A single glutamate projects from a helix at one edge of the site, near two loops that offer nonpolar side chains and backbone hydrogen-bonding groups. The target is a fumarylacetoacetate hydrolase from Bacillaceae, and the binder is a helical miniprotein of 73 residues.

Target sequence: MTNIYCVGRNYALHAKELQNDIPTAPFLFLKPTHALVCGDDREIVLPGGKGDLHYEAELVIHIGKEYEKGMTVDEVVDQMTIGIDFTLRDVQTECKKQGKPWLQAKGFKNSALVGSFIPFPGEEECKKTFFSLEKNDQTVQNGCIKNMIFTLQEIIDFTGLHYGIGRGDLIFTGTPEGVGAVQNGDTLRLFWGDQELGSSHVRVKGE

Starting binder: DFVEWFVKELLGNSGSSEEILREAVRAAFEEGDGEFLAELFRALKRELRAAEGNPALQKRTKDLIRAAWEELQ

In silico complex, binder last:
Amino acid sequence: MTNIYCVGRNYALHAKELQNDIPTAPFLFLKPTHALVCGDDREIVLPGGKGDLHYEAELVIHIGKEYEKGMTVDEVVDQMTIGIDFTLRDVQTECKKQGKPWLQAKGFKNSALVGSFIPFPGEEECKKTFFSLEKNDQTVQNGCIKNMIFTLQEIIDFTGLHYGIGRGDLIFTGTPEGVGAVQNGDTLRLFWGDQELGSSHVRVKGE
Amino acid sequence: DFVEWFVKELLGNSGSSEEILREAVRAAFEEGDGEFLAELFRALKRELRAAEGNPALQKRTKDLIRAAWEELQ
Repeated sequence: MTNIYCVGRNYALHAKELQNDIPTAPFLFLKPTHALVCGDDREIVLPGGKGDLHYEAELVIHIGKEYEKGMTVDEVVDQMTIGIDFTLRDVQTECKKQGKPWLQAKGFKNSALVGSFIPFPGEEECKKTFFSLEKNDQTVQNGCIKNMIFTLQEIIDFTGLHYGIGRGDLIFTGTPEGVGAVQNGDTLRLFWGDQELGSSHVRVKGE
Repeated sequence: DFVEWFVKELLGNSGSSEEILREAVRAAFEEGDGEFLAELFRALKRELRAAEGNPALQKRTKDLIRAAWEELQ
């Protein structure tokens, strides 16, 4: 079974909502495995009544074998997709103000949405392809890992050396600018270049 | 290549390096130039690693990283 590591503050144009120490190492947090959901054209139930609920489109890597120091990202990662790091933004803001862990804001059921996995084309090839999120047929995020502050190699090195990563783990690698609200009834589609990898229909619980 | 040169110029000059860096970061952010910003932080991180064993240069490099990061906040 699977750890879900998430990287925050990895795109400079999105970093404005975060702060703190010098970014010399990736900022990591976890989502529970029960947060995982597949965006296979299904209804995705998300919590309501807790302030703004935001999408964050992210390149997601799947770990194909246990990390050992010196391994390249191309050796460790076997698959990838595009996913959504759903975030209760107002809850997150309160967690930050009170110095609390982000589980409440980031770790709720269905908060880790993933599209269909494809073979990992290698780090260099990923730098040449944009991923995107469409909300109701409008592109709301368009990103590329060439714009990451911490590269995929740096992410797997840091995570593997400090916490360990093994076969089956997922890493959400950060979101570019363009994060925004999700509403009841929204349709969300994920793309790798022109290839649609996932779709989902949002239902906000109790609204 | 420009970003590597720019960072080395900042580290080689003591004067207004932080102010010059902050202005470059602000301009790039306003233009939406995420690639420049990513390259800038990566170059500064490389210089920090290369400064191992040189406490003065490590401090100077960390100060530049802090200045750039603060400008994004």

All structures and binding effects here come from computation, not measurement. Each candidate carries mutations in the binder and is compared with the parent sequence, the best design up to that point.

Q: Binder S16 sits in a loop with no lasting target contact. How is S16N predicted to fare against the parent sequence?

A: About equally, so it is not kept. Asparagine stays clear of the target too. Elsewhere, binder L48 meets target T24 and binder Q73 hydrogen-bonds to target R9, without evident benefit.

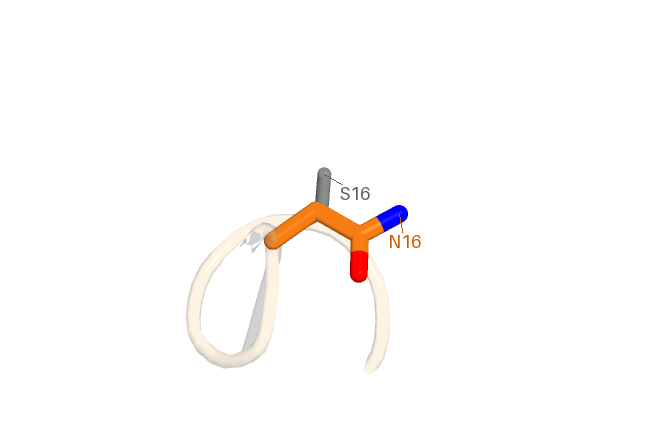
S16N, with the old side chain gray and the new one orange; target residues, blue in these close-ups, are too distant to appear here. Only one of the repeated predictions is pictured each time, with dashes for its possible hydrogen bonds; the discussion ignores those that don't recur across predictions.

Q: Binder R66, on helix 4, rests against target I22. After R66F, is binding expected to be more or less avid?

A: Less avid, it seems. Phenylalanine makes no stable contact, perhaps because a rigid ring cannot follow arginine's flexible path to I22.

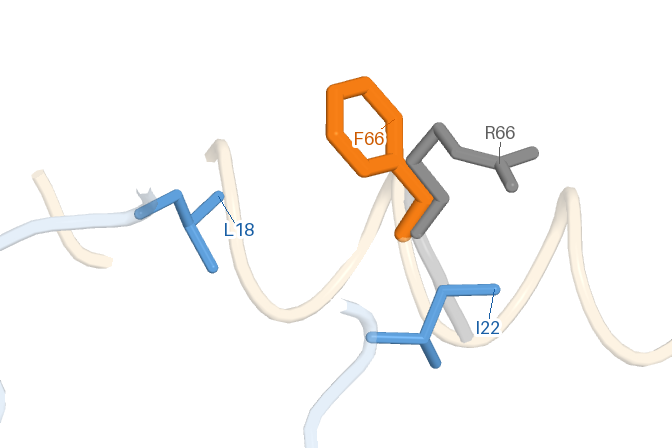
R66F with target L18 and I22.

Q: On helix 3, binder G34 grazes target L13 and N147, while E35 pairs with target K146 and hydrogen-bonds to N147. Binder K45 bonds to the target's I149 backbone, lies against F150 and pairs with E154. Terminal Q73 brushes target A15, K16, L18 and Q19. Is G34Y+E35K+K45S+Q73S predicted to be better, worse or the same?

A: Far worse, with no reliable binding arrangement. Removing the partners of K146 and E154 is a plausible cause, but no mutation can be singled out.

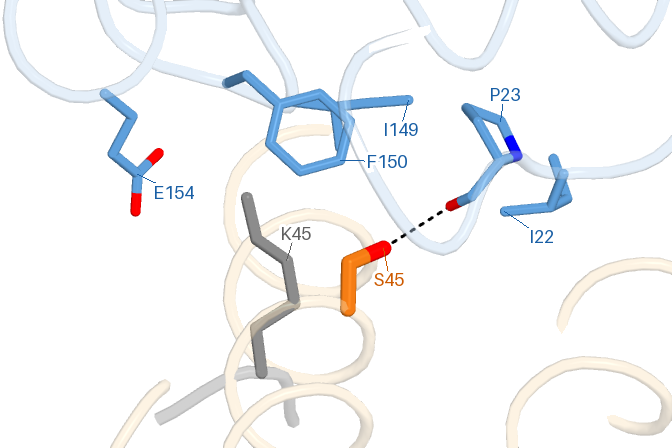
K45S with target I22, P23, I149, F150 and E154.

Q: Binder L72, at the end of helix 4, touches target A12. Would L72F be expected to bind any differently?

A: Yes, much more weakly. The ring meets target K16 and I22 instead, while binder F41 loses target P23 and binder W69 loses target A15. The extra bulk may disturb the neighboring packing.

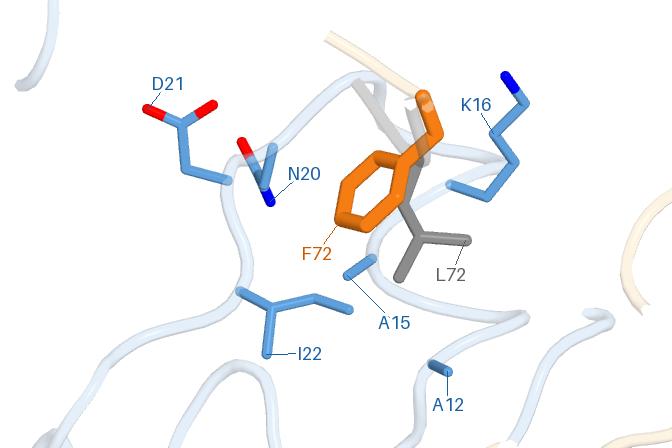
L72F with target A12, A15, K16, N20, D21 and I22.

Q: Binder F41, on helix 3, lies against target P23 and I149, and G34, E35 and L72 have the contacts already described. Does G34K+E35D+F41E+L72V strengthen or weaken the modelled complex?

A: It weakens it greatly, leaving no dependable pose. Putting a charge against nonpolar P23 and I149 is probably costly, though the other mutations may contribute.

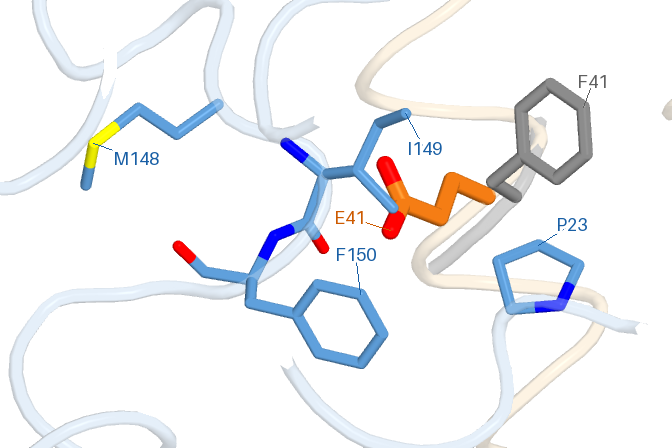
F41E, laid onto the earlier design's pose, with target P23, M148, I149 and F150.

Q: Binder R49, on helix 3, forms a salt bridge with target E154. Is R49K neutral for predicted binding?

A: Yes, neutral, and the parent sequence stands. Lysine does not maintain the bridge, which may be dispensable because binder K45 also pairs with E154.

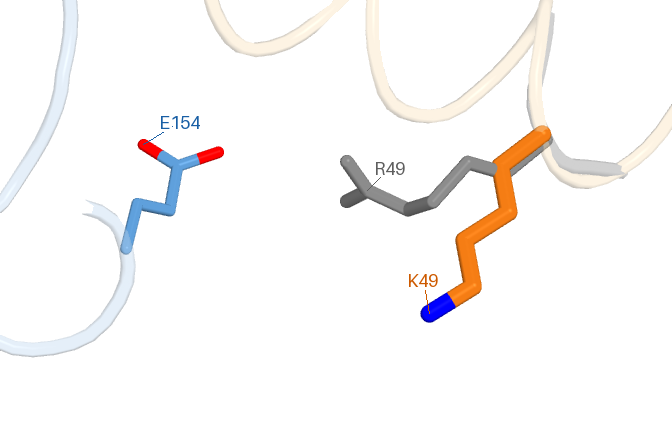
R49K with target E154.

Q: Binder L48, on helix 3, only skims target T24. How does L48V fare in the prediction?

A: It fares worse. Valine has no lasting target contact, and binder F41 loses target P23. A shorter side chain that branches next to the backbone may both reach less far and suit the helix less well.

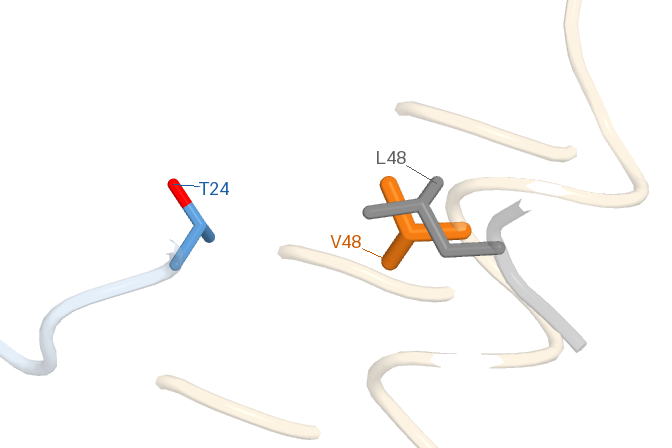
L48V with target T24.

Q: Binder W69, on helix 4, lies against target R9, A15 and P23. After W69M, is modelled binding more or less avid?

A: More avid, it seems, and W69M enters the parent sequence. Methionine settles against target D21 and P23, while binder F41 loses target P23 and binder R66 loosens from target I22. A slim, flexible chain may fit this loop more comfortably than a broad ring.

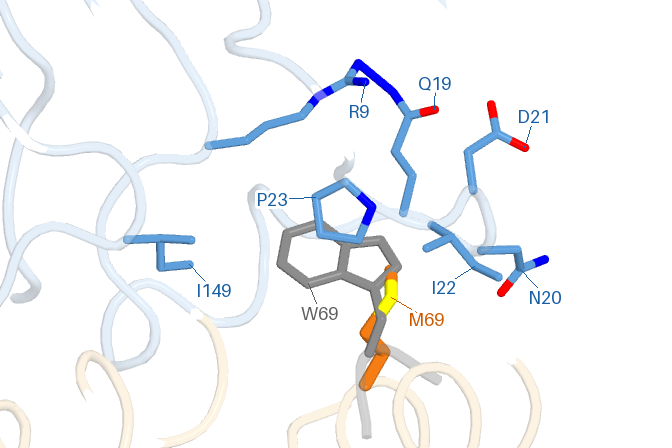
W69M with target R9, Q19, N20, D21, I22, P23 and I149.

Q: Binder M69 now touches target D21 and P23. Is M69F predicted to be better, worse or the same?

A: Far worse. Phenylalanine keeps target P23 but trades D21 for Q19. As with tryptophan, a stiff ring seems less suitable here than methionine.

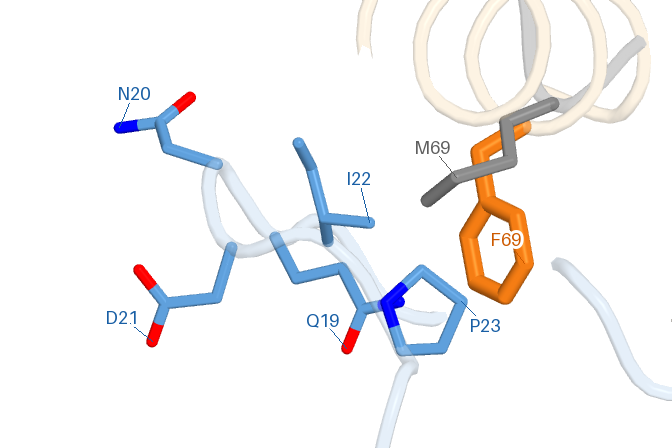
M69F with target Q19, N20, D21, I22 and P23.

Q: Binder K45 engages the target's I149 backbone, F150 and E154. Would K45Y change predicted binding?

A: Yes, it becomes much weaker. Tyrosine lies against target P23, I149 and F150 but makes neither the backbone hydrogen bond nor the salt bridge. Nonpolar contact apparently cannot replace them.

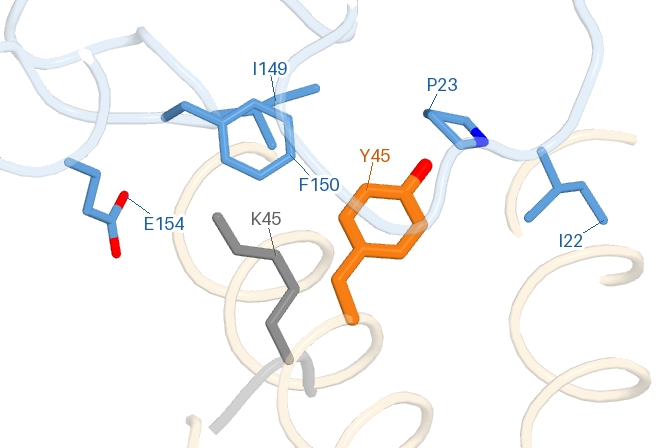
K45Y with target I22, P23, I149, F150 and E154.

Q: Binder R66 now only brushes target I22. Does R66A strengthen or weaken the computed complex?

A: It weakens it greatly. Alanine makes no lasting contact, but losing so faint a touch does not explain the size of the drop.

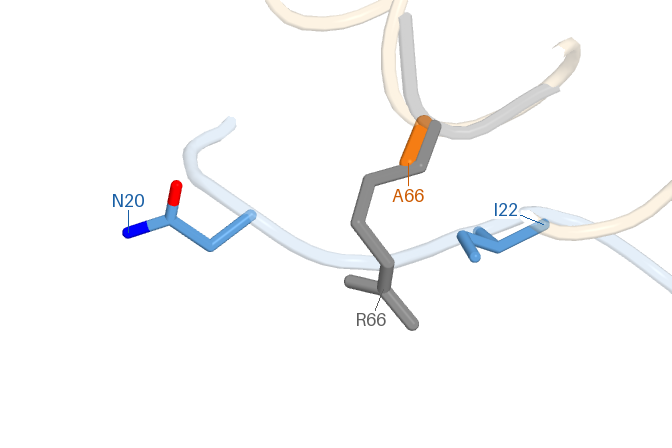
R66A with target N20 and I22.

Q: Binder L48 lightly touches target I22 and T24. Is L48T expected to be neutral?

A: No, it is strongly detrimental. Threonine holds neither residue. It is short and branched like valine, and its polarity may make it a still poorer neighbor for I22.

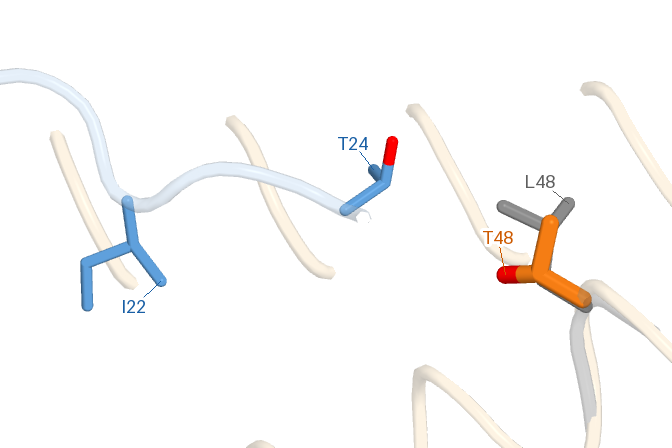
L48T with target I22 and T24.

Q: With binder M69 still against target D21 and P23, how is M69Y predicted to fare?

A: It fares far worse. Tyrosine touches target L18 and P23 and gives up D21. Every aromatic residue tried here trails methionine, suggesting that shape and flexibility matter more than size.

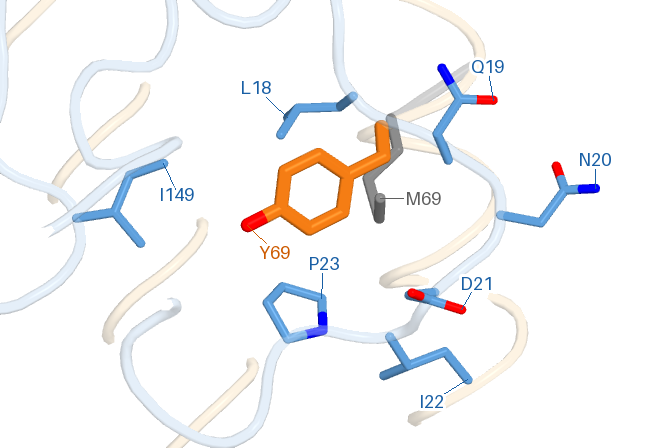
M69Y with target L18, Q19, N20, D21, I22, P23 and I149.

Q: Binder K45 still bonds to the target's I149 backbone, touches F150 and pairs with E154. After K45R, is predicted binding more or less avid?

A: More avid, it seems, so K45R joins the parent sequence. Arginine keeps those interactions and adds target T24, while binder R42 gains target T151. Its longer reach and broad charged tip probably serve the backbone and the glutamate together more easily.

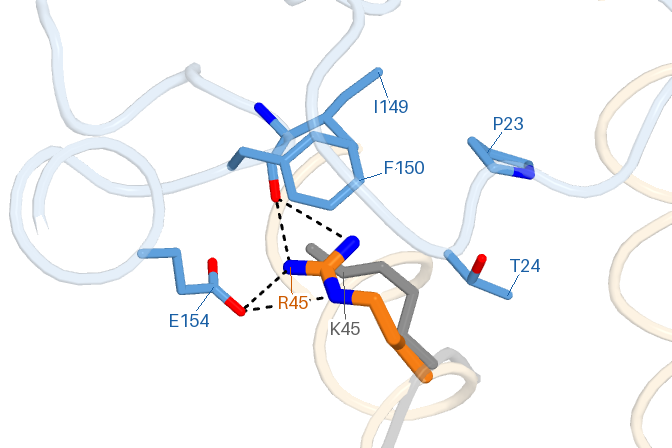
K45R with target P23, T24, I149, F150 and E154.

Q: Binder G12 in helix 1 and S14 in the following loop lie clear of the target. On helix 4, I65 touches target I22 and L72 now touches target L18. Is G12A+S14P+I65W+L72I predicted to be better, worse or the same?

A: Better, and all four mutations are carried forward. Binder W65 spreads across target N20, D21, I22 and P23 and hydrogen-bonds to the Q19 backbone. Binder I72 meets target A15, while the new alanine and proline remain off the interface.

Elsewhere, binder F41 gains target A12, binder L48 settles on target I22, and binder Q73 bonds to the target's A15 backbone. Binder L37 loses target A12 and L13, and binder K62 loses target I22. Tryptophan's coverage is an appealing explanation, and alanine and proline may stiffen the binder, but their effects cannot be separated.

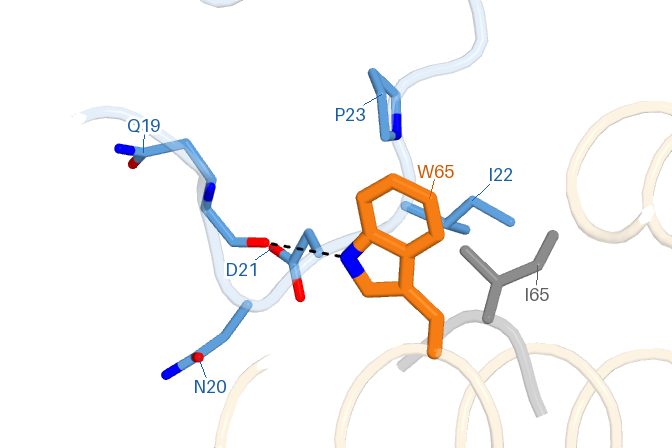
I65W with target Q19, N20, D21, I22 and P23.

Q: Binder L48 now rests on target I22. Would L48Y be expected to bind any differently?

A: No, essentially no differently, and it is not kept. Tyrosine touches target I22 and T24, and binder R49 bonds to the target's T24 backbone. Unlike valine and threonine in earlier parent sequences, it seems long enough to stand in for leucine.

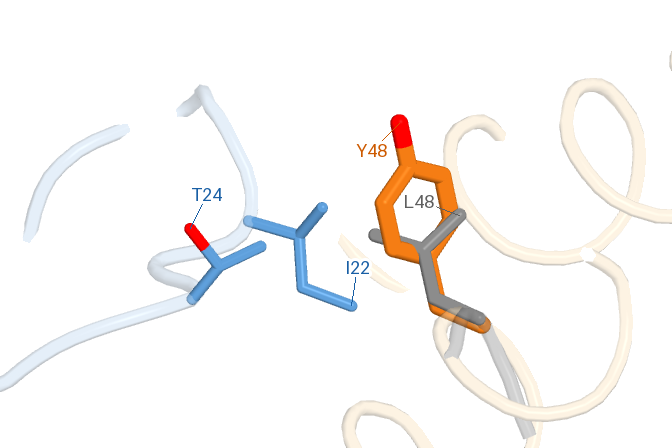
L48Y with target I22 and T24.

Q: Binder R42, on helix 3, hydrogen-bonds to the target's M148 backbone and touches I149 and T151. Does R42E strengthen or weaken the predicted complex?

A: It weakens it severely, and no credible pose emerges. Glutamate cannot donate a hydrogen bond to a backbone carbonyl, and its charge may be repelled by target E154.

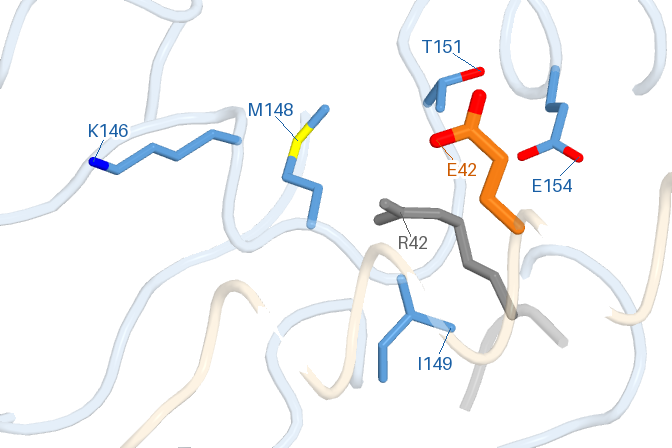
R42E with target K146, M148, I149, T151 and E154.

Q: Binder G32, in the loop before helix 3, grazes target L13. Is G32P neutral for modelled binding?

A: No, it is strongly detrimental. Proline makes no lasting contact. Binder D33 gains a salt bridge to target K146 and binder R45 reaches target I22, but binder F29, E35 and R42 lose packing against target A15, K146 and T151, respectively. The turn may need backbone angles that glycine allows and proline forbids.

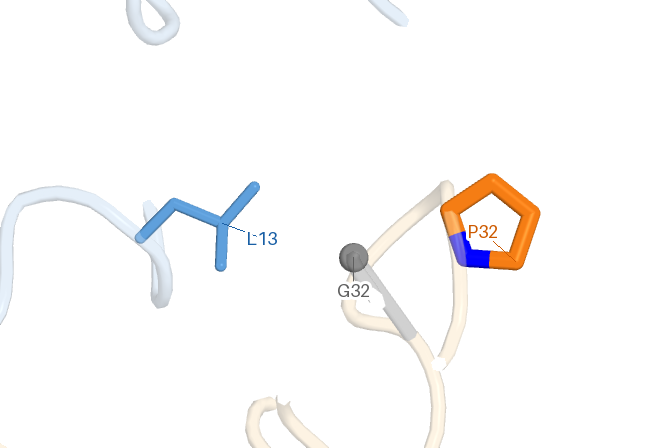
G32P with target L13.

The best design overall is G12A+S14P+K45R+I65W+W69M+L72I, predicted to bind far better than the start and with a confidently modelled interface.

Final binder: DFVEWFVKELLANPGSSEEILREAVRAAFEEGDGEFLAELFRALRRELRAAEGNPALQKRTKDLWRAAMEEIQ

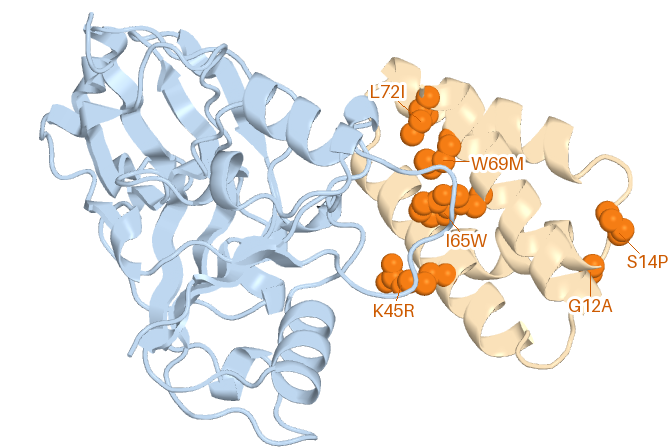
The final complex, with the target pale blue, the binder pale orange and the side chains that differ from the start as orange spheres.

Along target residues 146 to 154, the predictions favor charged side chains from binder helix 3. Arginine at 42 bonds to the target's M148 backbone, and arginine at 45 engages the I149 backbone and E154, whereas the salt bridge from binder position 49 appears dispensable. Binder E35 pairs with target K146 and binder F41 covers target A12 and I149, though neither was mutated alone.

Along target residues 12 to 24, the predictions favor well-fitted nonpolar side chains: flexible methionine at binder position 69, and leucine or tyrosine at 48. Tryptophan at 65 and isoleucine at 72 belong to the best design, with support only as part of a group. Binder G32 and R66 are best retained despite their slight contact with the target. The predictions disfavor aromatic rings at 69, phenylalanine at 72, short branched residues at 48, tyrosine at 45, a negative charge at 42 and proline at 32.